The target is cell division protein ZapA from Monoglobus.

Target sequence: MENTKMEVKINNMEYTIVSNEPEEYVQRVALLVNKKISEVKEVSSNLSTAMLAVMAAMNLADDLLKTEAAANNMRNEISVYTDEIQGARSELENKKLEVENLREEMHKLEIELAKRDTELENLRAARAQVRQNAAASRAAVESRAKGTPVRYSGNAAGSGTKDGTLK

Starting minibinder: GSMSSKEMSEWLRRREESLSDDDLDGEEVVEVVRELLSAFVSFLSDSDDDDDDVDEAAMLFVFAIALAVLKLQRS

Predicted structure:
């Protein structure tokens, strides 16, 4: 509530204005008032000071009403744009959720693919070991049948199966 | 009833002060202008316009209208 006294010149007379607005703004208001009074004087003569003020104020009010109509049009346009922005933001949020879900599905598939690759590698290794064991057994049988004794005391076959160690 | 010229000038200064509030929106500014127009036209119809105090009130009135116009243009 800090008001200052400012002097303005209106219609060639000085008036003291008490306002909390900057002096620059107050002087701009005074300039507008003097412009409107001059316009009234151009089309009318011998008007009292009170009638000059009324006619200048009516011209300013007319300007205000025209400005308010333009402002209402702009408010309507801004409201339309605001609704469009809100709709676009909702669509963007939905797409972000969709991308996130797809990324999660891709991650699950990558894990499953790696798991299947590991299972295939384990099965290939197990199949190769079974084939090695069978070949070794066949060679031992053939050696014995040809009269070249290969004497395996118990060894067998203990196998080197590589059972997976659980984590 | 009718307001004296001194009462009108004081009333106008209070309305001018309320127009300086940064919280007013455009519809509130327009309503203040309508109030100013109605009150001052009524005051003037009851007053003798040869009085210097009426002249001061008239200039405060047009200044308040101009303040409102510039405030509305600043949006």

All structures and binding effects described here come from computer prediction, and none from a laboratory measurement.

## Mutant 1: F63L

Q: F63, in the binder's third helix, rests against target I10, I17, V26, V29 and A30. What does F63L do?

A: Predicted affinity falls, and the model cannot place the binder reliably. Leucine is probably too small to fill this hydrophobic pocket as the ring does. The starting design remains the incumbent, the one to beat.

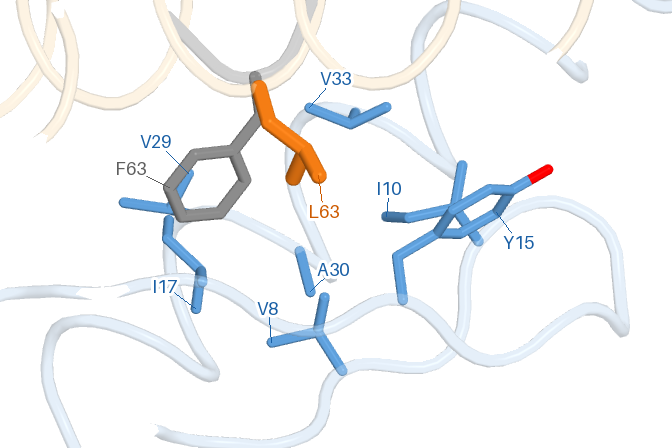
F63L near target I10, I17, V29 and A30, with the old side chain gray, the new one orange and target residues blue. The close-ups each come from a single predicted structure, whose polar contacts are dashed; the discussion ignores those that don't recur across predictions.

## Mutant 2: V62A

Q: Next door, binder V62 touches target V33, A53, A56 and A57. How does V62A fare?

A: It is predicted to be helpful and becomes the incumbent. A62 keeps only the A53 contact, while binder E16 meets target I17 and binder D55 gains a hydrogen bond to the backbone of target A50. Alanine favors helices, and its smaller size may let the binder settle closer.

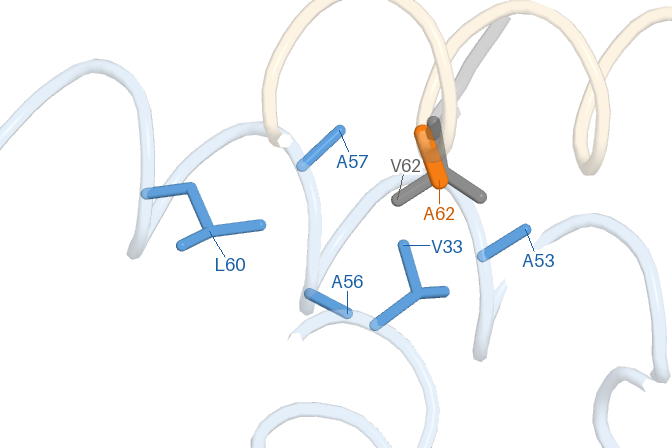
V62A among target V33, A53, A56 and A57.

## Mutant 3: E27D, A58L, F61W, L70I

Q: Binder E27, in the second helix, has no lasting partner on the target. In the third helix, A58 touches target A50, F61 touches A57, and L70 meets Y25, R28, V29 and L32. What follows from E27D, A58L, F61W and L70I together?

A: Predicted affinity falls sharply, leaving no trustworthy arrangement of the complex. Extra bulk at 58 and 61 could crowd the target helix, but no single mutation can be blamed. The incumbent stays.

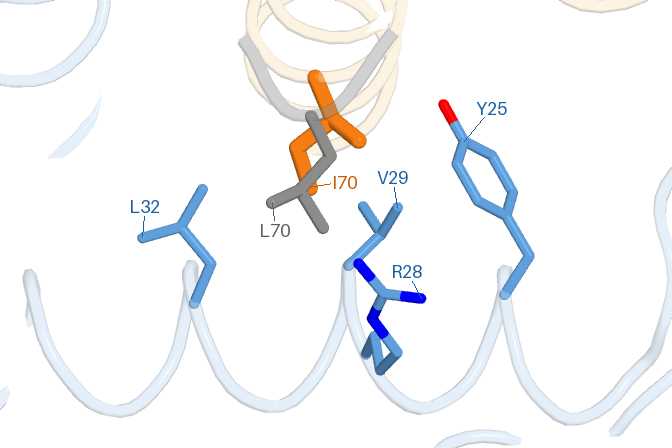
L70I beside target Y25, R28, V29 and L32.

## Mutant 4: K71G

Q: Binder K71, late in the third helix, hydrogen-bonds to target Y25 through its backbone. What happens with K71G?

A: The mutation is predicted to be harmful and is dropped. The bond survives, but binder E16 loses target I17 and binder L37 loses target M58. Glycine may loosen the helix, a cost that keeping the bond would not offset.

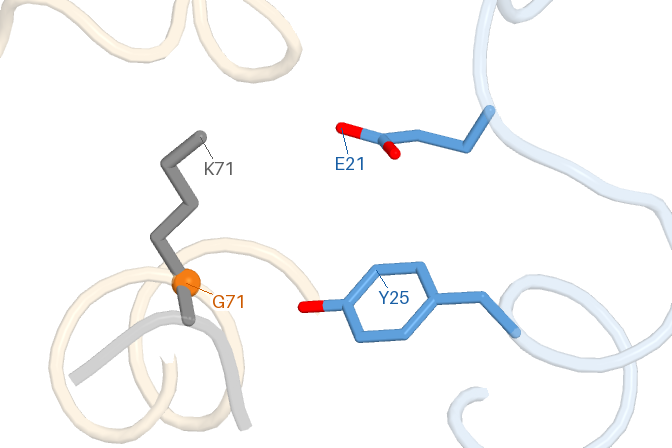
K71G with target E21 and Y25.

## Mutant 5: R13Y, F63L, V69L, R74S

Q: In the binder's first helix, R13 hydrogen-bonds to the backbone of target T16. F63 fills its pocket, V69 touches target L60 and L64, and R74 lies against Y25 and forms a salt bridge with E21. How do R13Y, F63L, V69L and R74S combine?

A: Predicted affinity falls steeply, and the binder's position becomes uncertain. F63L is already unfavorable alone, and removing the arginines' polar interactions may add to the damage. None of these mutations is kept.

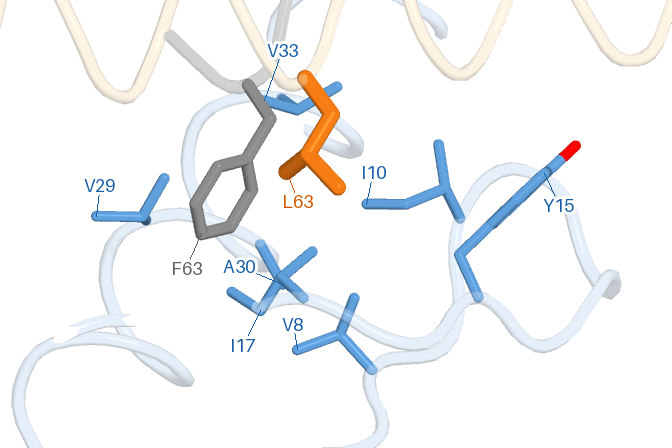
F63L surrounded by target V8, I10, I17, V29 and A30.

## Mutant 6: L67F

Q: Binder L67, a helical turn beyond F63, contacts target Y25 and V29. What is the effect of L67F?

A: Predicted affinity rises greatly, making this the incumbent. F67 keeps both partners and reaches target E21, so the broader ring probably covers surface that leucine leaves open. Elsewhere, binder S20 trades a hydrogen bond with target S19 for one with N20, and binder E16 slips off target I17. Binder D22 also moves away from the like charge of target E21.

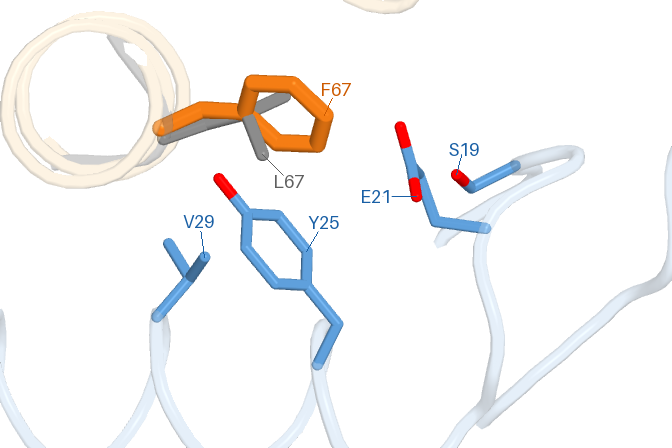
L67F next to target S19, E21, Y25 and V29.

## Mutant 7: L44P

Q: Binder L44, toward the end of the second helix, touches target V54. What comes of L44P?

A: It is predicted to be very harmful, so the incumbent holds. P44 makes no consistent contact, binder F40 takes up target V54, and binder D22 again approaches target E21. Proline lacks the backbone hydrogen that a helix needs, so distortion probably matters more than the lost contact.

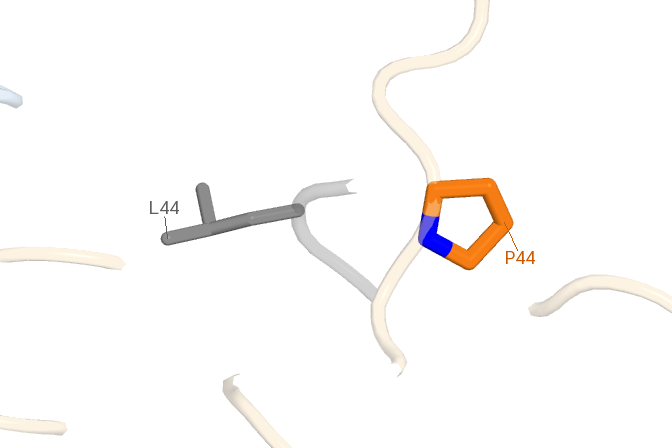
L44P, with the old binder overlaid on the new pose and no target residue near enough to show.

## Mutant 8: A66W

Q: Binder A66, midway along the third helix, faces target L32. How does the design respond to A66W?

A: With a large fall in predicted affinity, and the mutation is discarded. The model finds no dependable way to dock the binder, which suggests there is too little room for tryptophan between the helices.

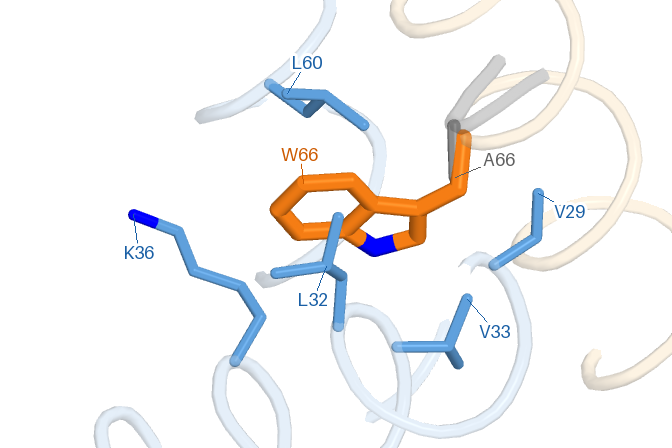
A66W near target V29, L32, V33, K36 and L60.

## Mutant 9: V33A

Q: Binder V33, in the second helix, leans on target L64. What does V33A change?

A: Predicted affinity falls and the incumbent stands. A33 only grazes L64, so the likely cost is thinner hydrophobic cover. Binder D22 also nears target E21, and new contacts from binder M59 to target N11 and binder F63 to target I10 do not compensate.

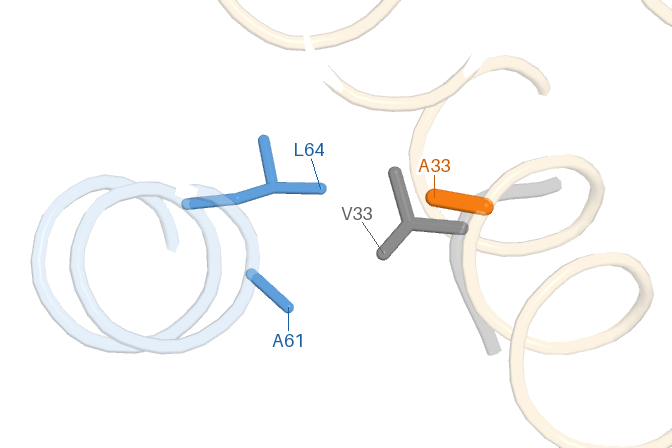
V33A facing target A61 and L64.

## Mutant 10: E17L, D55W, M59Y, F67W

Q: Binder E17, in the first helix, hydrogen-bonds to target N3. In the third helix, D55 touches target T49 and bonds to the backbone of A50. Binder M59 meets target I10, Y15, I37 and A53, while F67 covers E21, Y25 and V29. What do E17L, D55W, M59Y and F67W do?

A: The set is predicted to be strongly harmful and is not kept. No credible complex emerges. Larger aromatics along one helix face may overfill the interface, though their effects cannot be separated.

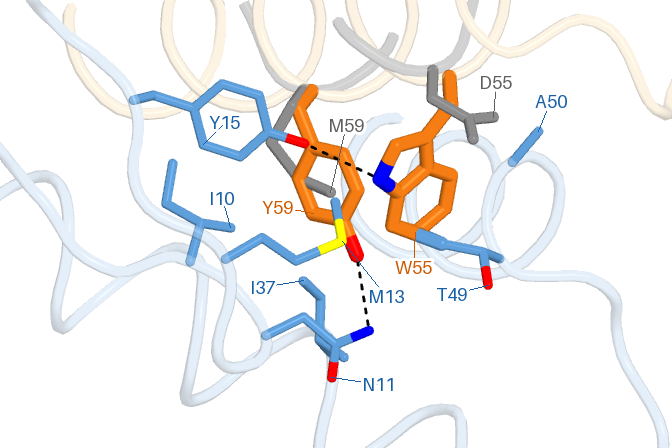
M59Y and D55W with target I10, Y15, I37, T49 and A50.

## Mutant 11: E56W, M59Y, A62M, L72W

Q: Along the binder's third helix, E56 touches target Y15, M59 sits by I10, Y15, I37 and A53, A62 meets A53 and A57, and L72 meets L64. Where do E56W, M59Y, A62M and L72W lead?

A: To much lower predicted affinity and an unresolved binding mode, so the incumbent is unchanged. Every mutation adds bulk, including at 62, where shrinking is favorable. Crowding is plausible, but the culprit is unknown.

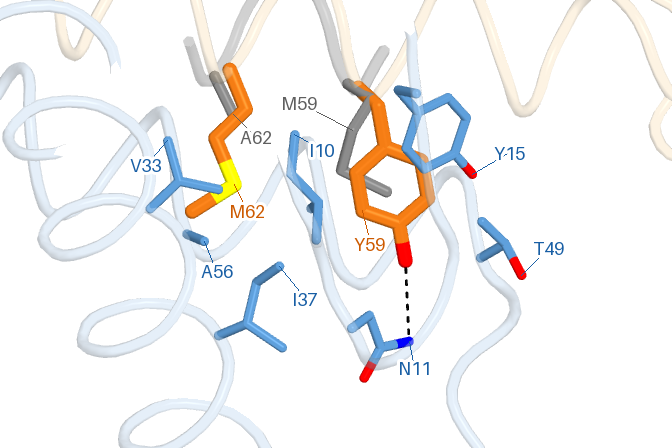
M59Y and A62M near target I10, Y15, V33, I37 and A56.

## Mutant 12: E17K

Q: E17K reverses the charge of the binder residue that hydrogen-bonds to target N3. What is the result?

A: It is predicted to be harmless but brings no clear gain, and is not carried forward. K17 only brushes target N3 and V18, while binder M59 picks up target N11 and binder I65 picks up target A57. Neither the bond nor the negative charge appears essential.

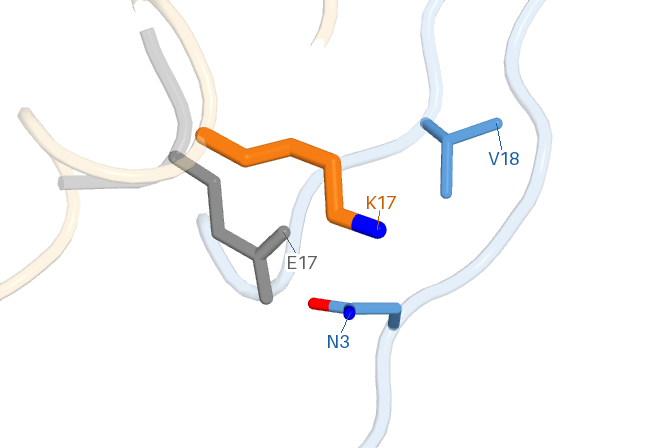
E17K beside target N3 and V18.

## Mutant 13: E16I

Q: Binder E16, in the first helix, makes only glancing contact with target I17. How does E16I perform?

A: Predicted affinity rises, giving a new incumbent. I16 now rests against target I17, a strand residue whose hydrophobic side chain probably suits isoleucine better than a carboxylate. Binder E17 also meets target V18 and binder S20 bonds to target S19, although binder D22 drifts toward target E21.

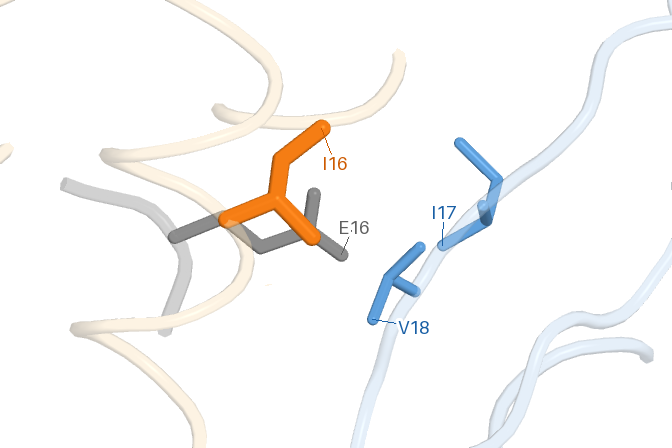
E16I alongside target I17 and V18.

## Mutant 14: D49P

Q: Binder D49 sits in the loop between the second and third helices, with no persistent target contact. What does D49P do?

A: Predicted affinity is essentially unchanged, so the incumbent keeps its aspartate. P49 finds no regular partner either. A loop probably accommodates proline more easily than the helix at 44 does.

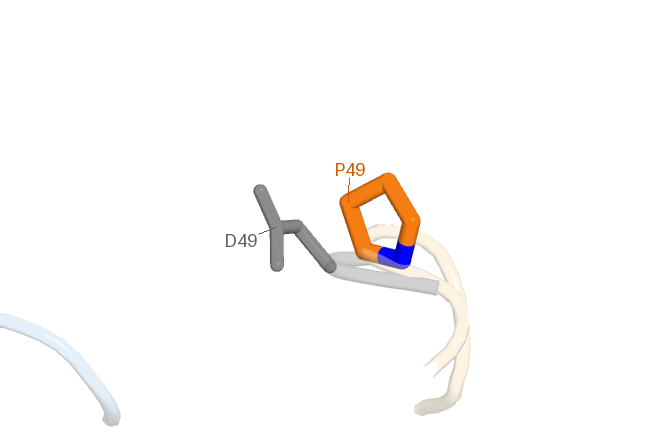
D49P, with no target residue close enough to appear.

## Mutant 15: D55I

Q: Binder D55, early in the third helix, touches target T49 and hydrogen-bonds to the backbone of A50. How does D55I turn out?

A: The mutation is predicted to be helpful and joins the incumbent. The hydrogen bond is gone, but I55 lies against both T49 and A50. Nonpolar contact may be worth more here than a bond that requires stripping water from a charged group.

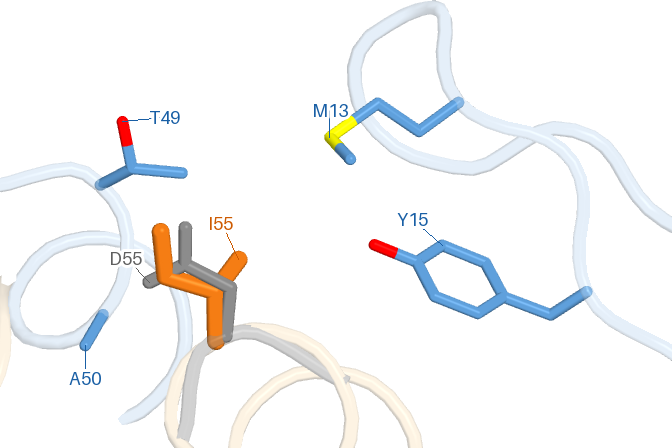
D55I near target M13, Y15, T49 and A50, with the old binder overlaid on the new pose.

## Mutant 16: L70M

Q: Binder L70 nestles among target Y25, R28, V29 and L32. What happens with L70M?

A: Predicted affinity holds about level, and the incumbent remains. M70 has the same partners, suggesting that either hydrophobic side chain fits. Farther away, binder E17 regains contact and a hydrogen bond with target N3.

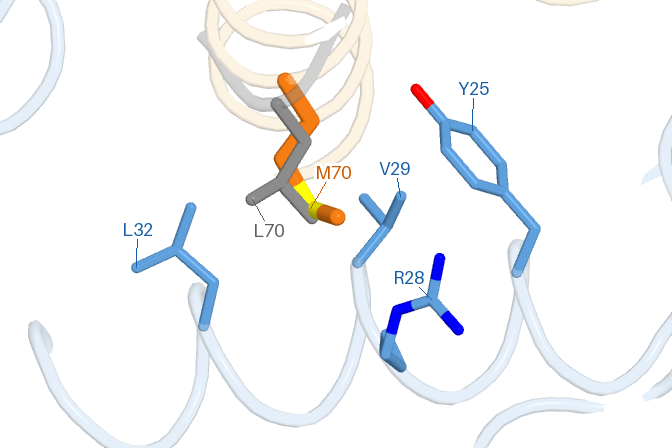
L70M among target Y25, R28, V29 and L32.

## Mutant 17: A58D

Q: Binder A58, in the third helix, sits against target A50. What effect does A58D have?

A: It is predicted to be harmful and is set aside. D58 touches target A50 and V54, placing a charge against nonpolar side chains, which probably explains the loss. Nearby contacts shift too: binder A62 moves from target A53 to A57, and binder I65 loses A57.

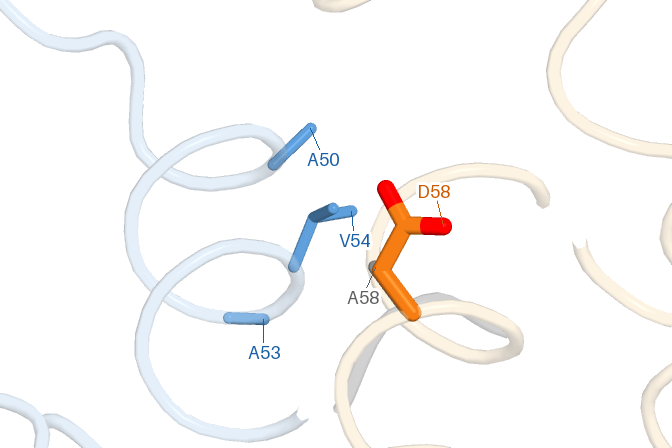
A58D facing target A50, A53 and V54.

## Mutant 18: E17V, S20Q, F61L, L70M

Q: Binder E17 touches target V18, and binder S20 hydrogen-bonds to target S19 and N20. Binder F61 meets target A57, while L70 lies by Y25, R28, V29 and L32. What do E17V, S20Q, F61L and L70M do together?

A: Predicted affinity rises, and all four enter the incumbent. V17 contacts target N3 and V18. Q20 hydrogen-bonds to N3, S19 and N20, including the N20 backbone, while L61 and M70 keep their predecessors' partners. Elsewhere, binder V30 gains target L64 and E68, but binder I16 loses target I17 and binder L44 loses target V54.

Glutamine's longer reach is an appealing explanation, but it is never tested alone. Only L70M is, with little effect.

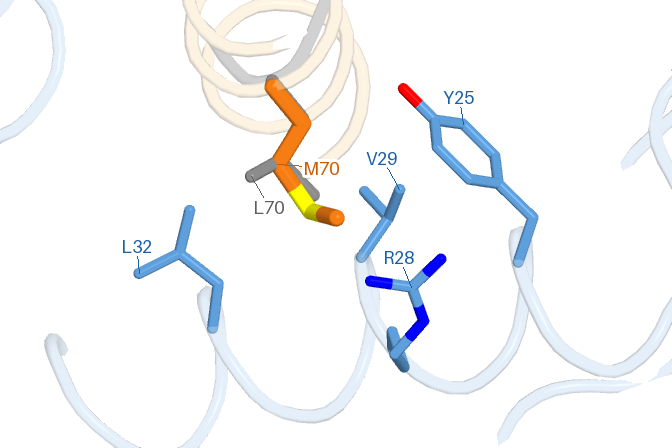
L70M against target Y25, R28, V29 and L32.

## What this target wants

The best design overall is mutant 18, with predicted affinity far above the start and a confidently modelled interface. It carries E16I, E17V, S20Q, D55I, F61L, V62A, L67F and L70M.

Final sequence: GSMSSKEMSEWLRRRIVSLQDDDLDGEEVVEVVRELLSAFVSFLSDSDDDDDDVIEAAMLLAFAIAFAVMKLQRS

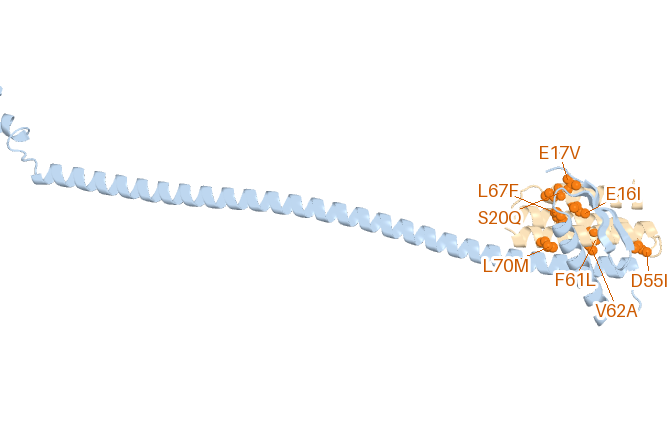
The final complex, with the target pale blue, the binder pale orange and side chains that differ from the start as orange spheres.

The predictions favor a mostly hydrophobic third helix with carefully sized side chains. Phenylalanine suits binder position 63, in the pocket around target V8, I10, I17, V29 and V33, and position 67, over target E21, Y25 and V29. Alanine suits binder 58, 62 and 66, which face target A50, A57 and L32 respectively. Isoleucine at binder 55 covers target T49 and A50, methionine at 59 reaches I10, Y15 and I37, and either leucine or methionine serves at 70.

The second helix adds hydrophobic support, with valine preferred to alanine at binder 33, against target L64. On the first helix, isoleucine is favored over glutamate at 16, although its contact does not persist in the final model. Polar contacts sit around the edges: binder R13 with the backbone of target T16, binder Q20 with target N3, S19 and N20, and binder R74 with target E21. Their individual worth is untested.

The predictions argue against shrinking binder 63 or 33, placing tryptophan at 66 or aspartate at 58, introducing proline at 44 or glycine at 71, and loading the third helix with several bulkier side chains at once.